The target is an ATPase from a Gammaproteobacteria bacterium, and the sequence shown may be only one domain of it.

Target sequence: MKPFFLAAGLLLIGTVRAEVTDAGPGGFILVHEVTISANRADAWAAAVDDVGRWWSDAHTISGDAGQLSIDPSPLGCFCEALGEQGGVVHLSVTFVNPTVALRMTGGLGPLGLMGVNGNMLWEFFDSGDATRVKFSYAVGGFHPDGLDSMAAAVDSVIGEALQRLKTYVETGNAIRADVD

The site combines a loop running from Ser56 to Asp64, a nonpolar patch around Pro110, Leu111 and Leu113, and a helix face from Met150 to Arg164 that includes the acidic Glu160. The binder is a helical miniprotein of 72 residues.

Starting design: SEEEREILRKIKRARKEWRELLEDPDSDREERRRALRRVIELMEELVEEFDDSDRARSAAFFLLALYEMGRF

The two are predicted to dock like this:
């Protein structure tokens, strides 16, 4: 029998915080935080310029994170191309303070099909020579099965994304091949 | 498990094929629809066979978007 989860468990060396902080039929709030060994400008640039390098292929419509882009200006988008003429707006930019905060509104992925909306906030705080990066997403609206039924899946998507950003900035790759 | 890893590899390959057809101006609608259906069927297999895994939960969530795309 092979231990599939040991490396992931050991990554909790005090730098990762992850949880669904509230959930009910009408919505949920989730928060994730990591510390990245890079200055704030570099962590910001990686997050907004290189999303296709750190977001998971499995957590896209197209199956290719390289089709993702972020335009970090008001009314810019976190978008995914689907062929030459198609695409998805996952989130629309509603606030930007470069290197500090990016707020986007919308229903990420499949949530965009539903009578829901949300506010995704990415925050970057100096922490000595490092940066604390916090992703939060508050989703509300209506779904006949209750939005709390989806909270774990969305939490997993956002949590993996933030961990991948940390690994990407620190090593140049979103996945640690050498730590397995 | 090796069984789960094998189905994930099949899904990755099927998604690549579908994406390439979306980008190909010469592909026809029925060809693209068949490729999407194959992605969906493999993801449904993952969800059915491995219902406790994070990978299966994520797949169930993203299937909602793929079903909608299959209507067009």
């Amino acid at each position: 029998m092979k231990p599939f989860f040991l490396a992931a468990g050991l990554l909790l060396i005090g730098t990762v915080r992850a949880e669904v902080t509230d959930a009910g039929p009408g919505g949920f709030i989730l928060v994730h935080e990591v510390t990245i060994s890079a200055n704030r400008a570099d962590a910001w640039a990686a997050a907004v310029d290189d999303v296709g390098r750190w977001w998971s292929d499995a957590h896209t419509i197209s199956g290719d994170a390289g089709q993702l882009s972020i335009d970090p200006s008001p009314l810019g988008c976190f978008c995914e191309a689907l062929g030459e003429q198609g695409g998805v707006v996952h989130l629309s930019v509603t606030f930007v303070n470069p290197t500090v905060a990016l707020r986007m509104t919308g229903g990420l992925g499949p949530l965009g099909l539903m009578g829901v909306n949300g506010n995704m906030l990415w925050e970057f705080f100096d922490s000595g020579d490092a940066t604390r990066v916090k992703f939060s997403y508050a989703v509300g609206g209506f779904h006949p099965d209750g939005l709390d039924s989806m909270a774990a899946a969305v939490d997993s998507v956002i949590g993996e994304a933030l961990q991948r950003l940390k690994t990407y900035v620190e090593t140049g790759n979103a996945i640690r091949a050498d730590v397995d | 498990s090796e069984e789960e890893r094998e189905i994930l590899r099949k899904i990755k390959r099927a998604r690549k094929e579908w994406r390439e057809l979306l980008e190909d101006p010469d592909s026809d609608r029925e060809e693209r629809r068949r490729a999407l259906r194959r992605v969906i069927e493999l993801m449904e297999e993952l969800v059915e066979e491995f219902d406790d895994s994070d990978r299966a939960r994520s797949a169930a969530f993203f299937l909602l978007a793929l079903y909608e795309m299959g209507r067009f």

The binder's third helix lays Phe61, Phe62, Leu64 and Ala65 around target Pro110. From its first helix, Arg15 and Arg19 hydrogen bond to the backbone of the target loop, and Arg19 also forms a salt bridge with target Asp64. All structures and outcomes here come from computation, not experiment. Substitutions always refer to binder residues.

## Design 1

With Arg57 to Asn and Phe61 to Leu, the design scores far below the start. It has no reliable modelled position on the target. Phe61 had rested against target Pro110, Leu111, Ala153 and Val154, and Arg57 against Ala152 and Ala153. Smaller side chains may leave this surface poorly covered, though the two effects cannot be separated.

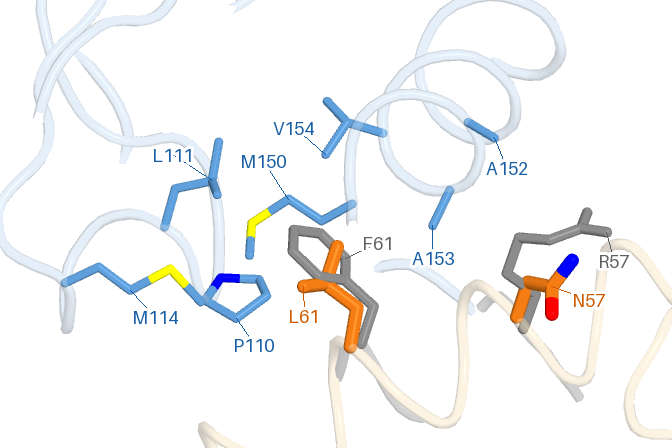
Phe61 to Leu and Arg57 to Asn near target Pro110, Leu111, Ala152 and Ala153, with old side chains gray, new ones orange and target residues blue. Here and below, any dashes link polar atoms that lie close in one sampled model; only those that persist from model to model count as bonds in the text.

## Design 2

Arg5 to Met and Leu66 to Thr together underperform the start by a wide margin in silico. Arg5 had no consistent target contact and Leu66 only grazed target Ile61, so the contacts do not explain why the binder's placement becomes uncertain. Threonine, a poorer helix former, might unsettle the third helix.

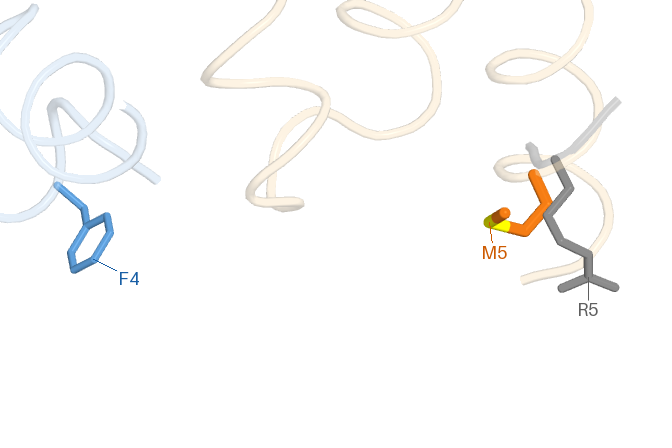
Arg5 to Met, shown with target Phe4.

## Design 3

Phe61 to Leu, now with Glu68 to Asp, is predicted to bind far worse than the start. No dependable binding arrangement emerges. Aspartate may be too short to reach target Leu113 as Glu68 did, but the substitution shared with Design 1 suggests that leucine cannot replace the broad ring of Phe61.

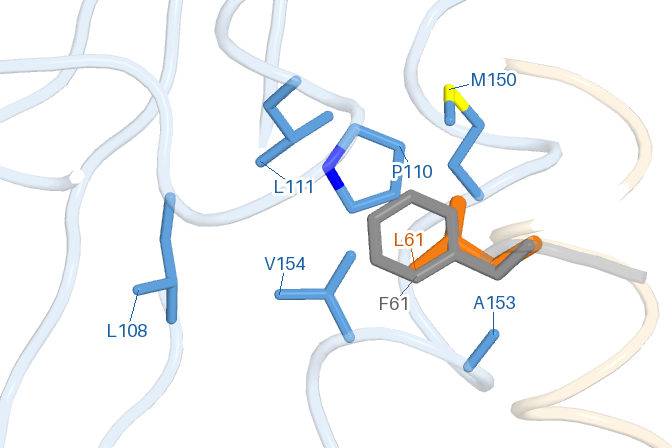
Phe61 to Leu among target Pro110, Leu111, Met150, Ala153 and Val154.

## Design 4

Ser58 to Asp, Met69 to Ile and Phe72 to Gln score above the start, and this becomes the working design. Asp58 keeps serine's hydrogen bond to target His59 and adds close contact with it, despite lying near the like-charged target Glu160. Ile69 only brushes target Ile61 and Leu82, whereas methionine lay against Leu82. Position 72 stays off the interface.

Elsewhere, binder Arg55 gains a salt bridge to target Glu160 and binder Arg57 a hydrogen bond to target Ser156, while binder Arg19 loses its bond to the backbone of target Gly63. The new polar contacts may account for the gain, but no single substitution can be credited.

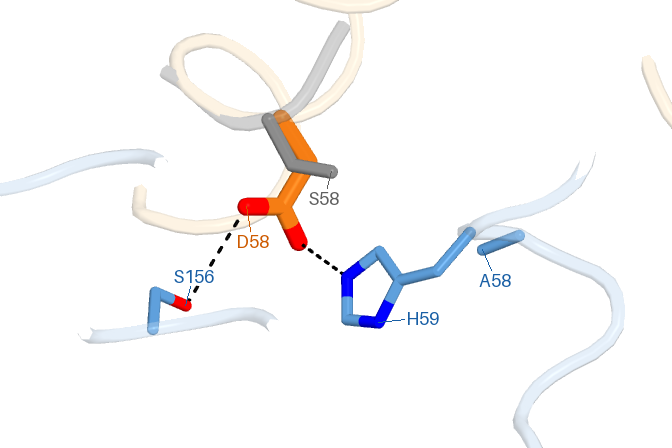
Ser58 to Asp beside target Ala58, His59 and Ser156.

## Design 5

Phe62 to Trp, Leu64 to Arg and Ala65 to Lys score far below the working design. The model cannot place this binder with confidence. All three original residues touched target Pro110, and all three replacements are larger. Two are also charged, probably a poor match for a close nonpolar contact.

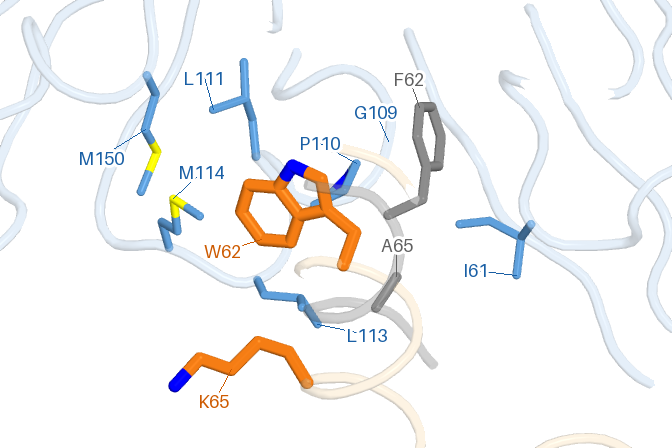
Phe62 to Trp and Ala65 to Lys, laid onto the earlier design's pose near target Ile61, Gly109, Pro110 and Leu113.

## Design 6

Phe61 to His with Leu64 to Lys is predicted to bind much worse than the working design. Its position on the target is unresolved. Histidine keeps a ring but is smaller and more polar, and lysine brings charge where leucine met target Pro110. Either could spoil the fit to this hydrophobic patch.

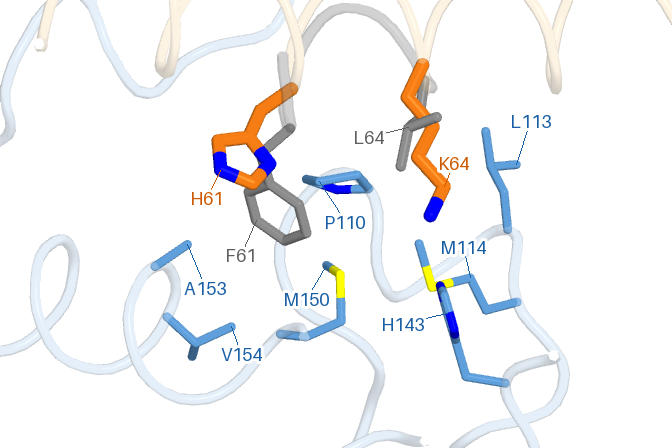
Phe61 to His and Leu64 to Lys near target Pro110, Leu113, Met150 and Val154.

## Design 7

Leu22 to Ile and Asp58 to Phe greatly underperform the working design in silico. No convincing complex forms. Leu22 only skimmed target Leu82, Gly83 and Glu84, so position 58 is the likelier cause: phenylalanine is bulky and cannot make the hydrogen bond to target His59 that serine and aspartate both made.

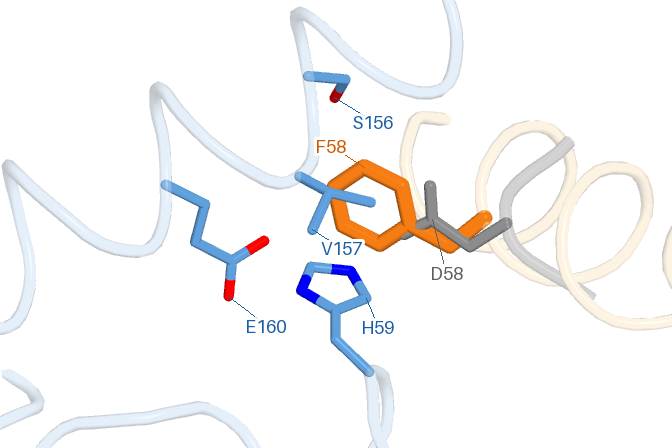
Asp58 to Phe beside target His59, Ser156, Val157 and Glu160.

## Design 8

The combination of Asp58 to Ser, Glu68 to Leu and Gln72 to Arg scores well below the working design, a large drop. The binder has no trustworthy placement. Ser58 bonded to target His59 in the start and Gln72 had no regular contact, which casts some suspicion on position 68. Leucine would seem to suit target Leu113, however, so the contacts give no clear explanation.

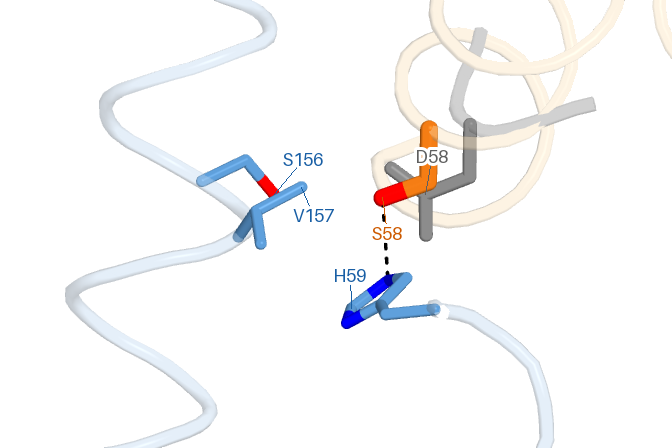
Asp58 to Ser beside target His59, Ser156 and Val157.

## Design 9

Leu22 to Met, Arg55 to Ala and Gly70 to Leu score about level with the working design, which is retained. Met22 settles against target Leu82, which leucine only grazed. Ala55 gives up the salt bridge to target Glu160, binder Arg19 loses its bond to the backbone of target Ser62, and position 70 remains out of contact. Gains and losses may cancel, and the Arg55 bridge appears dispensable in this combination.

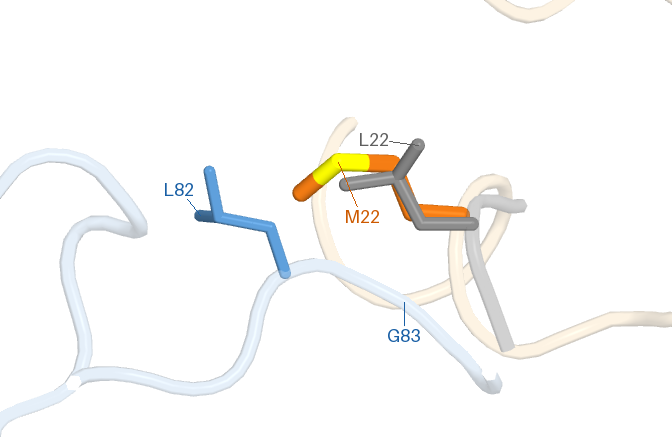
Leu22 to Met beside target Leu82 and Gly83.

## Design 10

Arg19 to Tyr and Phe62 to Leu are predicted to bind far worse than the working design. Tyr19 hydrogen bonds to target Asp64 and Gln67, but lacks arginine's salt bridge to Asp64 and its bond to the Ser62 backbone. Phe62 spanned target His59, Thr60, Pro110 and Val157, whereas Leu62 meets only Ile61. Binder Arg15 adds a bond to the backbone of target Ala58, and binder Phe61 reaches target Met150, but these apparently cannot offset the losses.

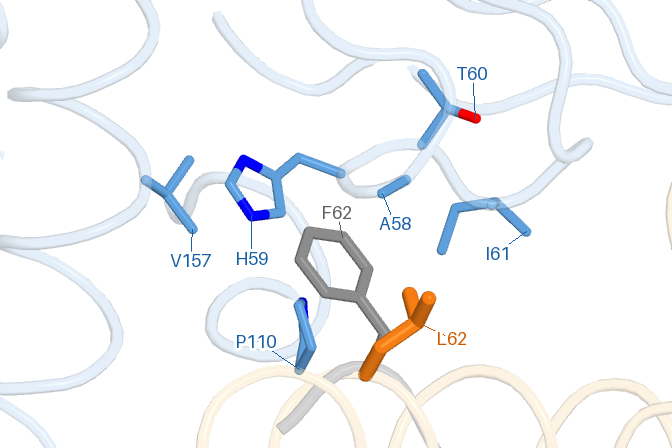
Phe62 to Leu among target His59, Thr60, Ile61, Pro110 and Val157.

## Design 11

With Arg19 to Lys and Phe61 to Ile, the design scores far below the working design. The model finds no secure way to seat it. Lysine keeps the charge but has fewer hydrogen-bond donors for target Ser62 and Asp64. Isoleucine, like leucine before it, offers hydrophobicity without a flat ring, which may be too little at position 61.

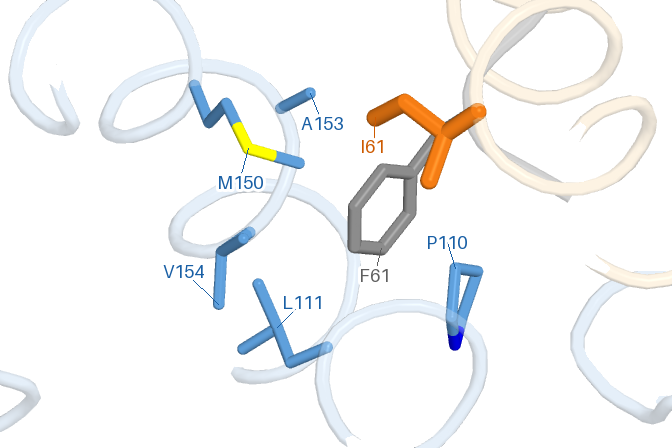
Phe61 to Ile among target Pro110, Leu111, Met150, Ala153 and Val154.

## Design 12

Phe61 to Met and Glu68 to Tyr heavily underperform the working design in silico. The binding arrangement is again uncertain. Flexible methionine may not reproduce the ring's fit between target Pro110 and Val154, and tyrosine may crowd target Leu113.

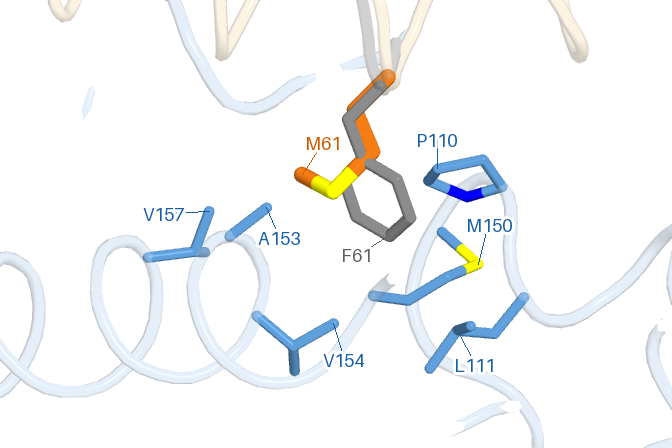
Phe61 to Met among target Pro110, Leu111, Ala153, Val154 and Val157.

## Design 13

Arg55 to Asp, Asp58 to Ser and Phe62 to Trp are predicted to bind about as well as the working design, which stays in place. Trp62 keeps contact with target His59, Thr60 and Pro110, leaves Val157, and adds Ile61, His90 and Gly109. Ser58 preserves the hydrogen bond to target His59, and binder Trp18 now rests against target Ile61. The salt bridge from position 55 to target Glu160 disappears, as does the bond from binder Arg57 to target Ser156.

The larger ring may compensate for these losses. Since tryptophan can fit here, the charged residues at 64 and 65 become the likelier problem in Design 5.

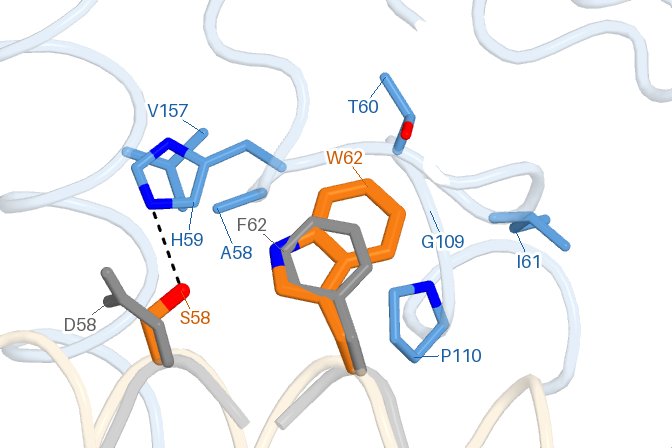
Phe62 to Trp and Asp58 to Ser near target His59, Thr60, Ile61, Gly109 and Pro110.

## Design 14

Arg55 to Leu with Ile69 to Pro scores far below the working design. The binder cannot be reliably positioned. Leucine removes the bridge to target Glu160, but Designs 9 and 13 lost it at no net cost. Ile69 made only slight contact, so the more plausible cause is proline disrupting the end of the third helix.

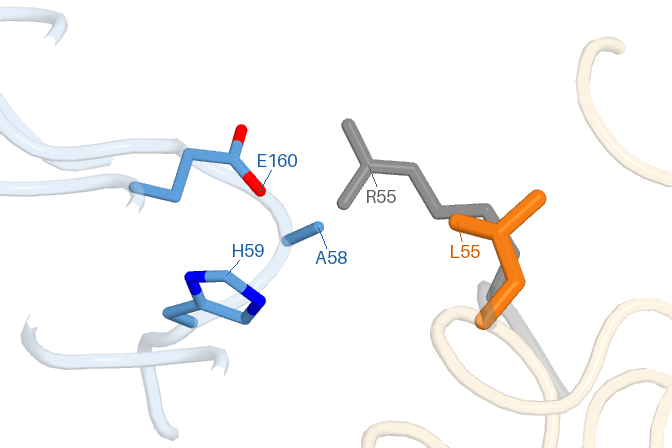
Arg55 to Leu, laid onto the earlier design's pose near target Ala58, His59 and Glu160.

## Design 15

Glu23 to Asn, Asp28 to Thr and Phe62 to Ile underperform the working design in silico. Position 23 stays marginal and position 28 stays out of contact. Ile62 makes only glancing contact with target Ala58, His59, Thr60 and Pro110, and no longer reaches Val157. Although binder Arg19 gains contact with target Ser62, the looser fit at binder position 62 probably dominates.

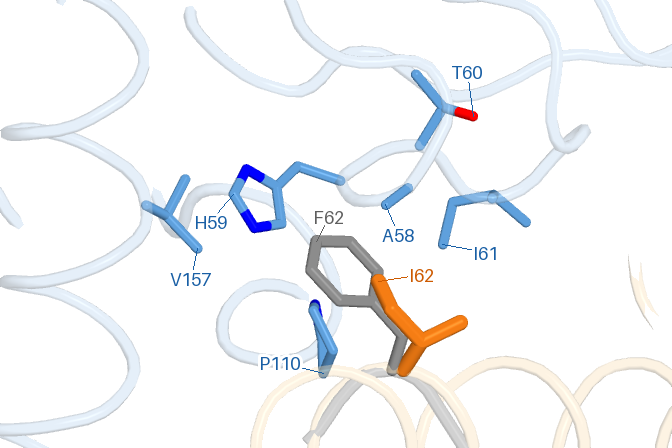
Phe62 to Ile among target Ala58, His59, Thr60, Pro110 and Val157.

## Design 16

Trp18 to Met, Phe62 to Val and Leu66 to Gly are predicted to bind far worse than the working design. No credible placement is found. Valine is probably too small to span from target His59 to Pro110. Trp18 and Leu66 only brushed the target loop, but shrinking them could weaken the binder's own fold, especially with helix-destabilizing glycine.

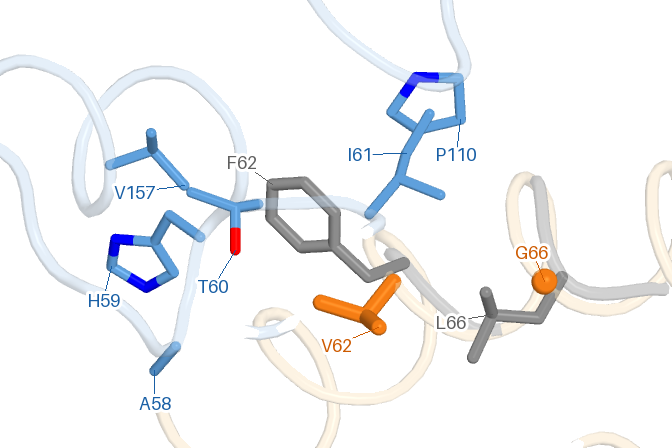
Phe62 to Val and Leu66 to Gly near target His59, Thr60, Ile61 and Pro110.

## Design 17

Leu22 to Ala, Phe62 to Ile and Leu66 to Met score far below the working design. Here the complex is poorly defined, whereas Design 15 still seated with Ile62. This suggests that the light contacts of Leu22 near target Leu82 and Leu66 near target Ile61, or their support of the fold, also matter.

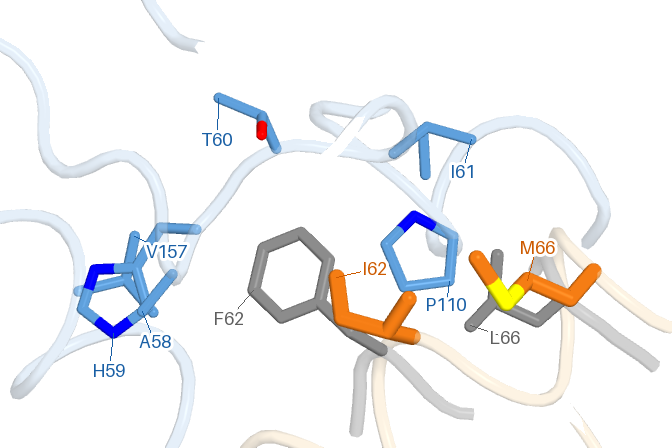
Phe62 to Ile and Leu66 to Met near target His59, Thr60, Ile61 and Pro110.

## Design 18

Asp54 to Lys and Ala65 to Ser outperform the working design in silico, and both are carried forward. Asp54 had no consistent target contact. Lys54 lies along target Glu160, forms a salt bridge with it and hydrogen bonds to target Ser156. Ser65 sits lightly near target Ile61, Gly109, Pro110 and Leu113, where alanine had pressed against Ile61 and Pro110.

Binder Phe61 gains target Met150, while binder Arg57 loses its contacts with target Ala153 and Ser156, and binder Arg55 comes near the like-charged target Arg164. The charge reversal beside Glu160 is the likeliest source of the gain, though it is not tested alone.

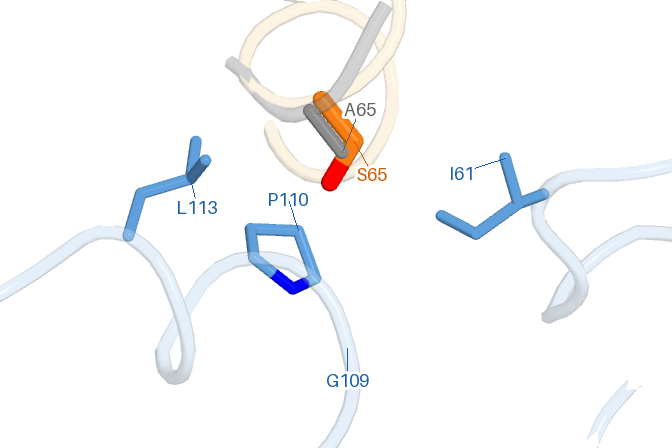
Ala65 to Ser beside target Ile61, Gly109, Pro110 and Leu113.

## The resulting design

Design 18 is the best overall. It is predicted to bind far better than the start, with a confidently modelled interface, and carries Asp54 to Lys, Ser58 to Asp, Ala65 to Ser, Met69 to Ile and Phe72 to Gln.

Final design: SEEEREILRKIKRARKEWRELLEDPDSDREERRRALRRVIELMEELVEEFDDSKRARDAAFFLLSLYEIGRQ

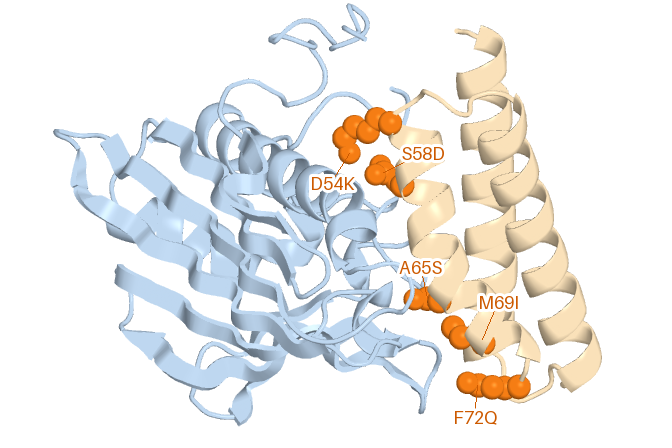
The whole final complex, with the target pale blue, the binder pale orange and side chains that differ from the start as orange spheres.

## What this target wants

The predictions favor two aromatic residues at the center of the interface. Binder Phe61 covers target Pro110, Leu111, Met150, Ala153 and Val154, and every design replacing it scores far lower. Binder position 62 needs a large ring between target His59 and Pro110: phenylalanine or tryptophan can serve, while designs with leucine, isoleucine or valine lose ground. Around these, the predictions favor Leu64, a small residue at 65, and Glu68 against target Leu113.

At the edges, they favor positive charge facing target Glu160, from Lys54 and the more expendable Arg55, and a small hydrogen-bonding residue at binder position 58 for target His59. Binder Arg15 and Arg19 hold the target loop in the best model, and leucine or methionine at 22 can meet target Leu82.

They disfavor long charged side chains beside target Pro110, a bulky nonpolar residue at 58, replacement of Leu66, and proline within the third helix. Because every design combines substitutions, these preferences are inferences, firmest for the rings at 61 and 62.